# Shaping an antibody Fv against an Oenococcus helix-turn-helix regulator

This site posed a problem of charge and shape: short helices alternated with polar loops rich in arginine, lysine and histidine, and a binder had to cover them without leaving polar groups unpartnered. The target was a helix-turn-helix transcriptional regulator from Oenococcus, possibly a single domain of it.

Target sequence: MSETYERAFQTATFENRVTSARNLRGWSIQDLAEKVAQSRGKDRLSINYIRSVISGHAHGRAYEETLEAIKQVLGI

Starting Fv: VH: EVKLLESGGGLVQPGGSQKLSCAASGFTFSKYWMSWVRQAPGKGLEWIGEINPNTGSANYTPSLKDKFIISRDNAKNTLYLQMSKVRSEDTALYYCARAYNMTLEYWGQGTTLTVSS VL: DIVMTQAAFSNPVTLGTSASISCRSSKSVVDDDGNYYLYWYLQKPGQSPQLLIYQLSKRASGVPDRFSSSGSGTDFTLRISRVEAEDVGVYYCAQNYDNPLTFGGGTKLEIK

Computed backbone of the complex, before any changes:
């Protein structure tokens, strides 16, 4: 098993935690994206980018800050 | 080598149903978001929707959500598009595409659905 | 939905000269972090679409550097320097800032 397998495993675990935490709160992905934007003091974040950060399929400016905001907003 | 092969097209009567398939090989299918895109004859590209590799949840173009169901079978490396109540404007070439970094980076050759009058 | 607008045809170009293809979005596709959710695809005659440009200005693997793309939050230009015969086809811009992912209507590049 390579670094690619380990990364995919950890990404899948995180996405499951996000889904569980979001469902507990009754939040859609759009609701989560709005909370993440508010947490970061931003007005305009892409919902699709947040989805991609959760699934491990994206990078870009402020990737780490977005990832941390997701964790903080969901308490995970 | 990444390969995507759509199948299941053909002639369908209005009001009918059809299920398209996309067979994937050359990559770890279960790790990738997949999309369906269609192209009516002589027209541009229309994104139908996408499906999450981990949860199986799908997102759709809103005007199309009641017509299409996207599903996947990760054990069979296969993506599906189920259509219902087809109409003449659903006549199109249907592509599957593998997504990476929010981009449709690899596309299949497409399969043609023709809805008769 | 974010509407992507392109002219259906470019001006025909002479081989070896430059071409520009414009695209406009109905809403900004840049976020407050400066990420651009703008993409270009080429569909050559009789072929599937292929990715050319992602994230406004990054070339996909195997795309020659004579393809470049730039723009603002709503106005974008794909530039092709030294146009070759194999560049003939329809060029689509697309956004993935918001669902649904939307394509422009496509711009056909023609050679004189």
């Amino acid at each position: 098993m390579s670094e690619t397998y380990e990364r995919a495993f950890q990404t899948a675990t995180f996405e499951n935690r996000v889904t569980s935490a979001r469902n507990l709160r009754g939040w859609s992905i759009q609701d989560l994206a709005e909370k993440v934007a508010q947490s970061r003091g931003k007005d305009r974040l892409s919902i699709n980018y947040i989805r991609s950060v959760i699934s491990g399929h994206a990078h870009g400016r402020a990737y780490e800050e977005t990832l941390e905001a997701i964790k903080q907003v969901l308490g995970i | 080598e990444v390969k995507l092969l759509e199948s299941g097209g053909g002639l369908v009567q209005p009001g009918g149903s059809q299920k398209l398939s996309c067979a994937a090989s050359g990559f770890t299918f279960s790790k990738y978001w997949m999309s369906w895109v269609r192209q009516a004859p002589g027209k541009g590209l229309e994104w139908i929707g996408e499906i999450n590799p981990n949860t199986g949840s799908a997102n759709y173009t809103p005007s199309l959500k009641d017509k299409f169901i996207i599903s996947r079978d990760n054990a069979k490396n296969t993506l599906y598009l189920q259509m219902s109540k087809v109409r003449s404007e659903d006549t199109a070439l249907y592509y599957c595409a593998r997504a990476y970094n929010m981009t449709l980076e690899y596309w299949g050759q497409g399969t043609t659905l023709t809805v008769s009058s | 939905d974010i509407v992507m607008t392109q002219a259906a045809f470019s001006n025909p170009v002479t081989l070896g000269t430059s071409a520009s293809i414009s695209c406009r979005s109905s809403k900004s596709v840049v976020d407050d972090d400066g990420n651009y959710y703008l993409y270009w695809y080429l569909q050559k005659p009789g072929q599937s679409p292929q990715l050319l440009i992602y994230q406004l200005s990054k070339r996909a693997s195997g795309v020659p550097d004579r393809f470049s793309s730039s723009g603002s939050g709503t106005d974008f230009t794909l530039r092709i320097s030294r146009v070759e015969a194999e560049d003939v086809g329809v060029y689509y811009c697309a956004q993935n800032y918001d669902n649904p992912l939307t394509f422009g209507g496509g711009t056909k590049l023609e050679i004189k």

All structures and binding outcomes were predictions from modeled interfaces, not measurements. Binder residues carry the prefix H: (heavy) or L: (light) and are numbered sequentially along each chain; target residues have no prefix. Each candidate was built on and compared with the template, the best design up to that point.

## The light-chain loops

Following Y to F at position L:37, predicted binding was greatly enhanced. The starting design had not docked reliably, whereas L:F37, in CDR-L1, lay against S46 and Y49. Removing the hydroxyl may have spared the cost of burying a polar group while preserving the ring. This candidate became the template.

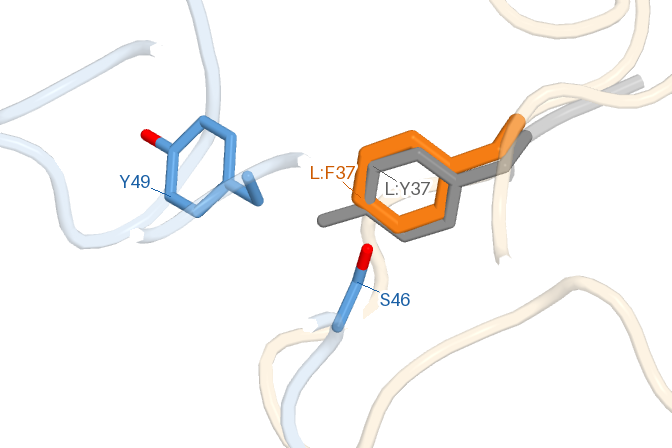
Y to F at L:37 beside S46 and Y49, with the old side chain gray, the new one orange and target residues blue. These views use one predicted model apiece and draw its polar contacts as dashes; only those that persist from model to model count as bonds in the text.

The N to D change at position L:99 seemed to do nothing to predicted binding. This CDR-L3 residue kept its hydrogen bond to N48 and added a salt bridge to R51. Elsewhere, H:M102 reached A58 while H:Y100 lost its packing against H59. Desolvating the new charge may have offset its benefit, and the template stood.

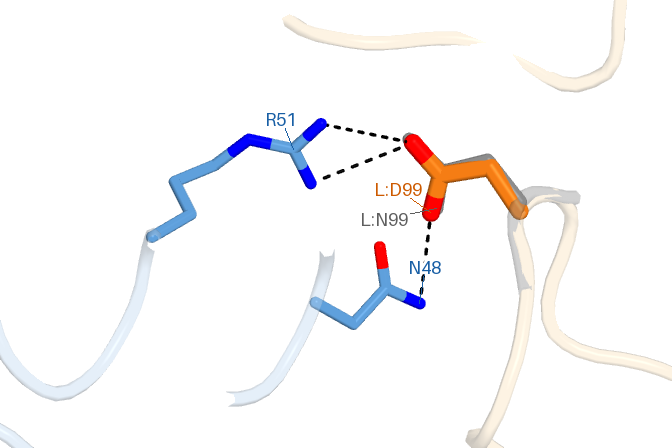
N to D at L:99, with N48 and R51.

Taken together, N to Y at H:101, D to W at L:33, N to Y at L:35 and F to E at L:37 appeared to disfavor binding strongly in the model. No reliable complex emerged. In the template, H:N101 had hydrogen-bonded to the backbone of H57 and H59, L:D33 had formed salt bridges with R40 and K42, and L:N35 had bonded to the R61 backbone. Bulky rings at these polar positions, or a charge beside Y49, could each have been responsible.

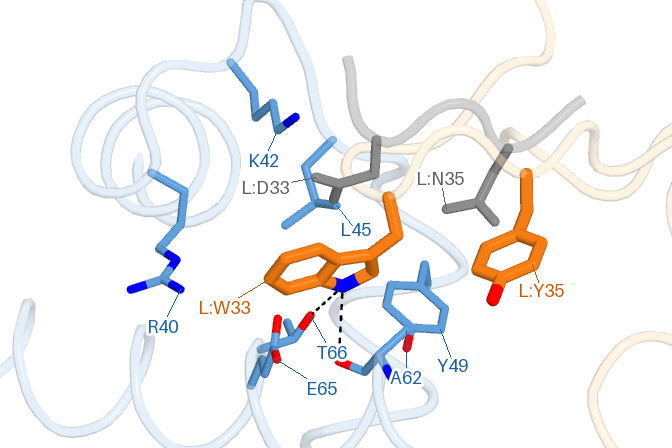
D to W at L:33 and N to Y at L:35, near R40, K42, Y49 and A62.

For D to P at position L:98, predicted binding worsened sharply, and docking became uncertain. L:D98 had only grazed N48, so its contacts did not explain the loss. Proline may have distorted CDR-L3, where neighboring residues held S46 and N48.

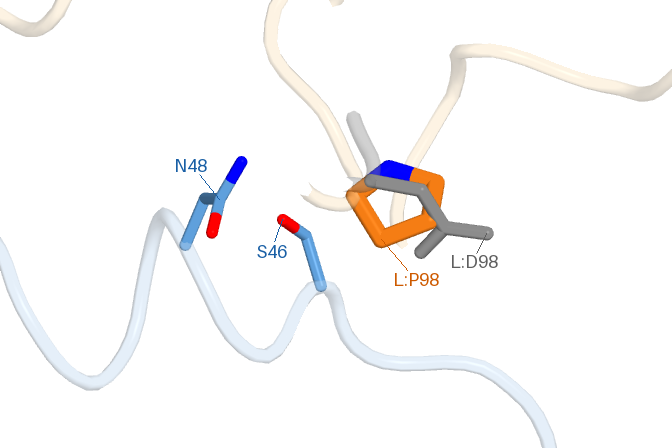
D to P at L:98, laid onto the template's pose, with S46 and N48.

In silico, combining D to E at L:33, F to S at L:37 and N to D at L:99 lowered affinity greatly and left no dependable binding mode. Because L:D99 alone had been neutral, the likelier causes were the lost ring against Y49 or the longer acid facing R40 and K42.

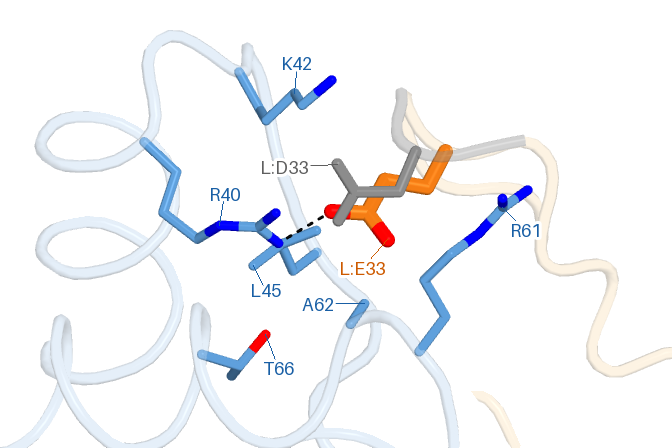
D to E at L:33, near R40, K42 and A62.

## CDR-L1 and the CDR3 loops

Following Y to W at H:100, D to E at L:33, N to Q at L:35 and N to K at L:96, predicted binding was greatly reduced, with no settled pose. H:Y100 had rested against H57 and H59 and hydrogen-bonded to the latter, while L:N96 had bonded to N48. Every replacement was larger, suggesting crowding, although none was isolated.

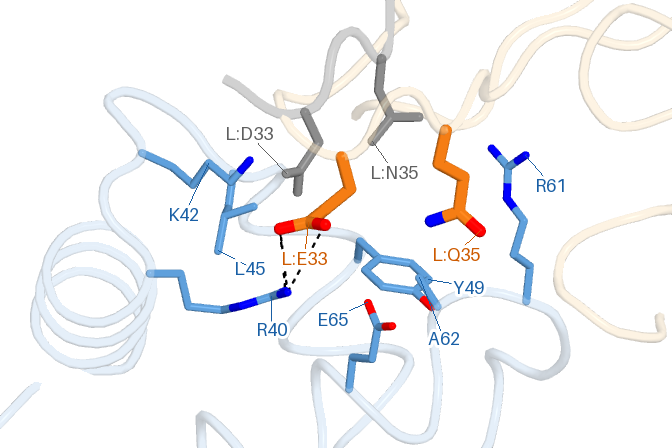
D to E at L:33 and N to Q at L:35, near R40, K42 and R61.

The set of D to N at L:32, D to G at L:33 and F to T at L:37 seemed to hurt modeled binding badly. L:N32 preserved backbone bonding with R44 and removed a negative charge near D43, but lost the bond to the D43 backbone. Glycine gave up the salt bridges to R40 and K42, and threonine made no lasting contact. Heavy-chain bonds to S55 and E15 also disappeared, outweighing, it seemed, new light-chain contacts with S46 and Y49.

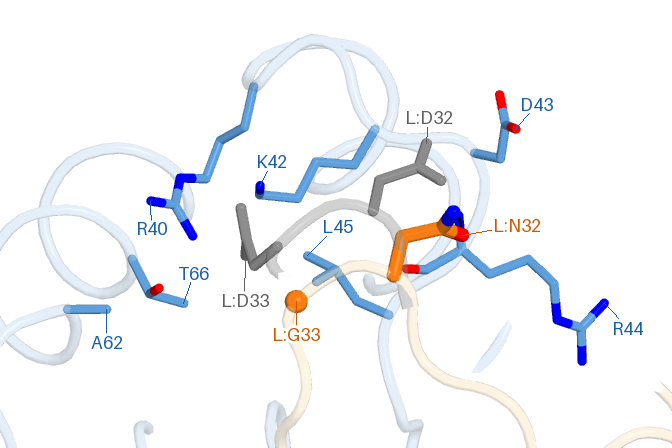
D to N at L:32 and D to G at L:33, with R40, K42, D43 and R44.

As a group, M to F at H:102, D to E at L:31, F to Y at L:37 and N to Y at L:96 appeared to disfavor predicted binding heavily. The candidate could not be placed with confidence. H:M102 had fitted against N48, Y49 and S52, where a rigid ring might fit less easily, and L:D31 had touched L45. Restoring the L:37 hydroxyl could alone have accounted for the loss.

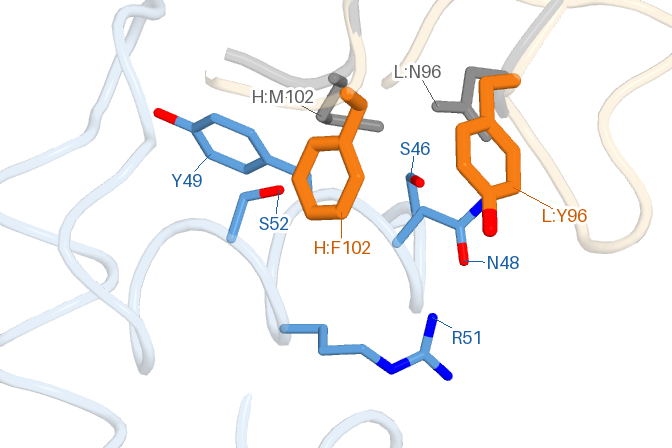
M to F at H:102 and N to Y at L:96, laid onto the template's pose, near N48, Y49 and S52.

With F to L at L:37, N to S at L:96 and Y to R at L:97, predicted binding worsened greatly, and no credible pose remained. L:Y97 had lain against R44 and S46 and hydrogen-bonded to both. Arginine there might repel R44, serine might fall short of N48, and leucine lacked a flat face for Y49.

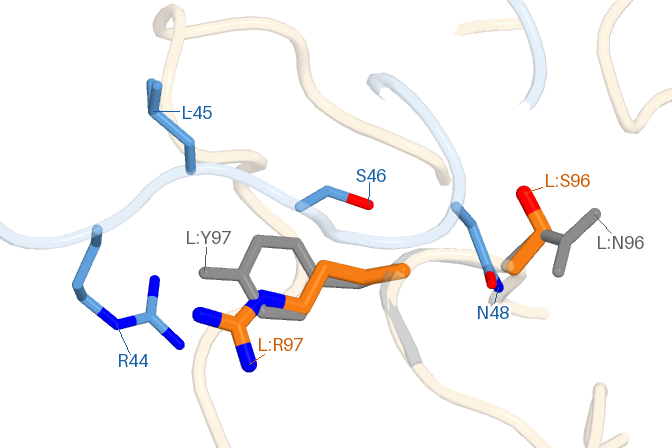
Y to R at L:97 and N to S at L:96, laid onto the template's pose, near R44, S46 and N48.

## Along the R40–R44 stretch and the opposite loop

In silico, D to V at position L:33 lowered affinity greatly, leaving docking unresolved. Aspartate had touched A62 and paired with R40 and K42. Valine could offer those cations no counter-charge, so this single substitution suggested that the salt bridges were an important anchor.

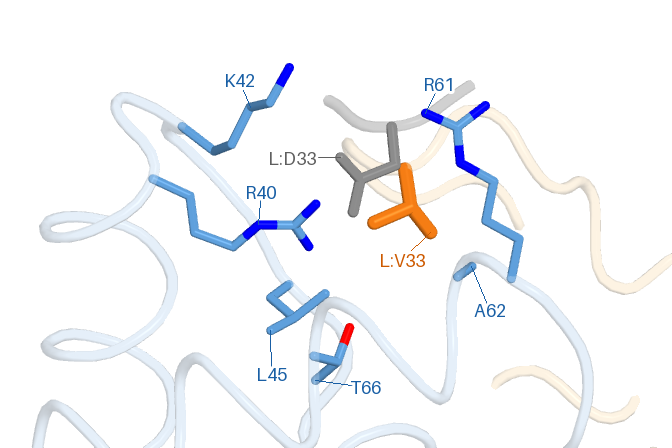
D to V at L:33, near R40, K42 and A62.

Following Y to M at H:100, V to W at L:30 and N to Y at L:99, predicted binding fell steeply. Methionine did not maintain the tyrosine's contacts with H57 and H59, and L:Y99 merely brushed N48, where asparagine had hydrogen-bonded. L:W30 retained the backbone bond to R44. Other bonds to H57 and H59 vanished, suggesting a loosened hold on that loop.

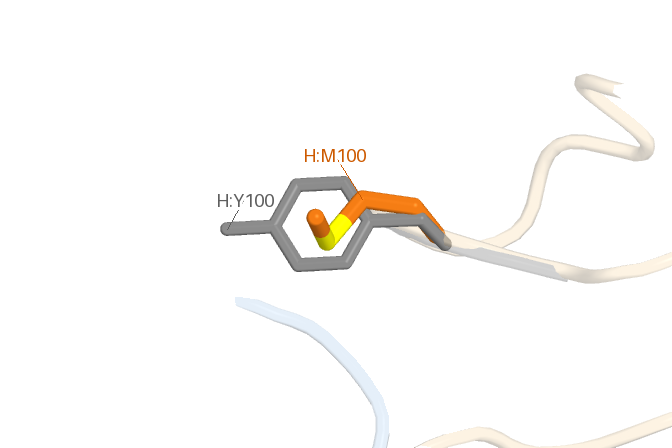
Y to M at H:100, with the template laid onto the new pose and no target residue close enough to draw.

The combination of S to G at L:28, D to Y at L:32, G to N at L:34 and F to I at L:37 seemed to hurt computed binding severely. No trustworthy complex formed. L:S28 and L:D32 had both hydrogen-bonded to R44, while L:G34 had skimmed R61. Altered flexibility and bulk may have reshaped CDR-L1, but the individual effects were inseparable.

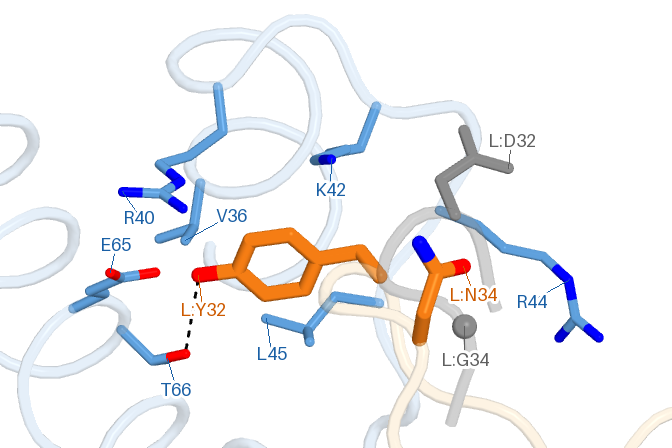
D to Y at L:32 and G to N at L:34, near R40, K42 and R44.

Taken on its own, D to E at position L:32 appeared to disfavor binding strongly in the model. Glutamate kept the main-chain pairing with R44 and the bond to the D43 backbone, but lost the packing against R44 and the side-chain bond to its backbone. Heavy-chain contacts with S55 and H57 also dropped away. With charge unchanged, the extra methylene was the probable cause.

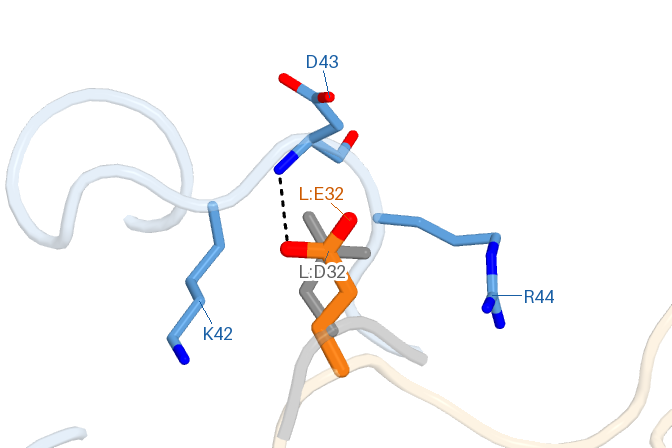
D to E at L:32, with K42, D43 and R44.

## The central helix and its flanks

For S to N at L:28, G to R at L:34, D to E at L:98 and N to D at L:99, predicted binding improved. L:N28 kept its backbone bond to R44 and added packing there. L:R34 lay against R61 and bonded to it through the backbone, despite their shared charge. L:E98 remained peripheral, and L:D99 again paired with R51, while some heavy-chain contacts with H59 were lost. The added packing may have helped, but no substitution could be credited alone. All four entered the template.

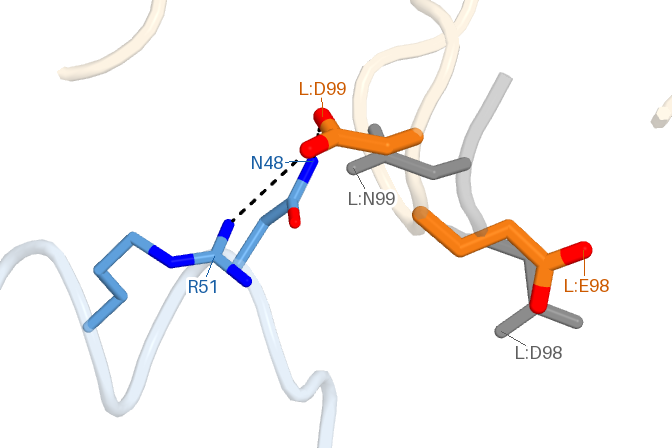
N to D at L:99 and D to E at L:98, with N48 and R51.

In silico, W to N at H:33, Y to H at H:100 and N to H at L:35 lowered affinity. Both histidines preserved the earlier contacts, and L:H35 additionally reached Y49. Asparagine, however, lost the tryptophan's packing against S55 and H57 and its bond to S55, and H:N101 released the H57 and H59 backbone. The missing indole was the most plausible cause, though it was not isolated.

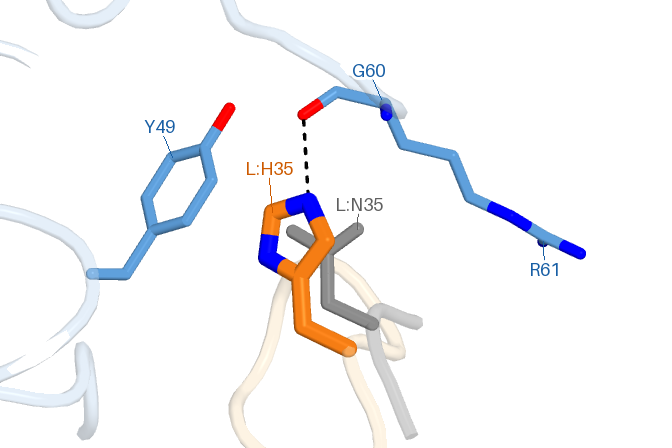
N to H at L:35, with Y49, G60 and R61.

Following T to S at H:55, A to V at H:99 and Y to T at L:36, predicted binding was enhanced. None of the new residues contacted the target steadily, and of the old ones only H:T55 had brushed it, at E15. The effect was presumably indirect: H:E50 gained a salt bridge to R51, H:N54 a hydrogen bond to N16, and L:Q55 one to the H59 backbone. This candidate became the template.

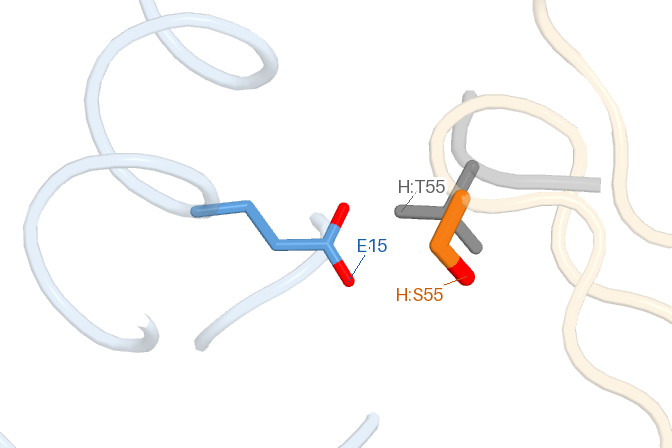
T to S at H:55, with E15.

The F to I change at position L:37 seemed to hurt predicted binding greatly. Isoleucine lost Y49 and scarcely reached S46. Nearby CDR-L1 residues made new contacts, but the heavy chain's salt bridge to R51 and bond to N16 disappeared. Hydrophobicity without the flat ring was apparently insufficient, and the template was retained.

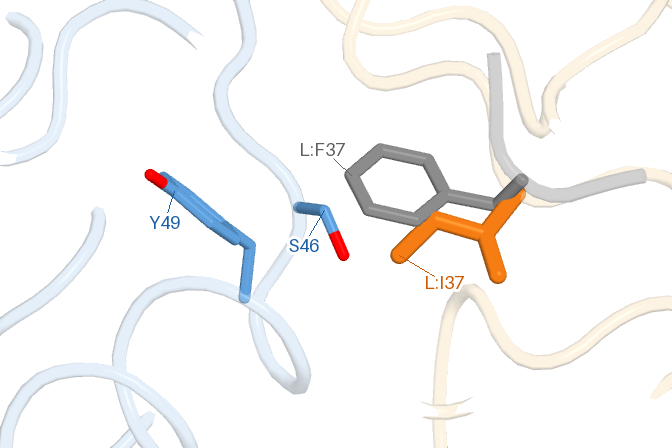
F to I at L:37, with S46 and Y49.

## What the target asked of a binder

The best design carried L:N28, L:R34, L:T36, L:F37, L:E98, L:D99, H:S55 and H:V99. It docked confidently and was predicted to bind far better than the starting Fv.

Final Fv: VH: EVKLLESGGGLVQPGGSQKLSCAASGFTFSKYWMSWVRQAPGKGLEWIGEINPNSGSANYTPSLKDKFIISRDNAKNTLYLQMSKVRSEDTALYYCARVYNMTLEYWGQGTTLTVSS VL: DIVMTQAAFSNPVTLGTSASISCRSSKNVVDDDRNTFLYWYLQKPGQSPQLLIYQLSKRASGVPDRFSSSGSGTDFTLRISRVEAEDVGVYYCAQNYEDPLTFGGGTKLEIK

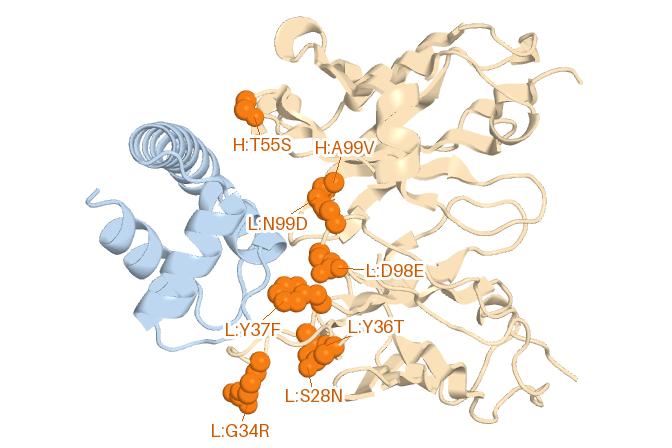
The final complex, with the target pale blue, the binder pale orange and side chains that differ from the start as orange spheres.

The predictions favored an aromatic ring without a hydroxyl at L:37 against S46 and Y49, a short aspartate at L:32 along the D43–R44 backbone, and an aspartate at L:33 facing R40 and K42. Single substitutions supported each preference.

Other features were inferred from contacts and grouped changes. L:Y97 covered R44 and S46, L:N96 bonded to N48, and the flexible H:M102 lay along the central helix. The rings of H:W33 and H:Y100 met H57, while small amides at H:52, H:54, H:101 and L:35 bonded to E15, N16 and the H57–R61 loop. Acids at H:50 and L:99 paired with R51, although the latter was neutral on its own.

The predictions argued against tyrosine or isoleucine at L:37, a longer acid at L:32, a nonpolar residue at L:33 and proline at L:98. They favored preserving the close fit of CDR-L1 over adding bulk at its polar anchors.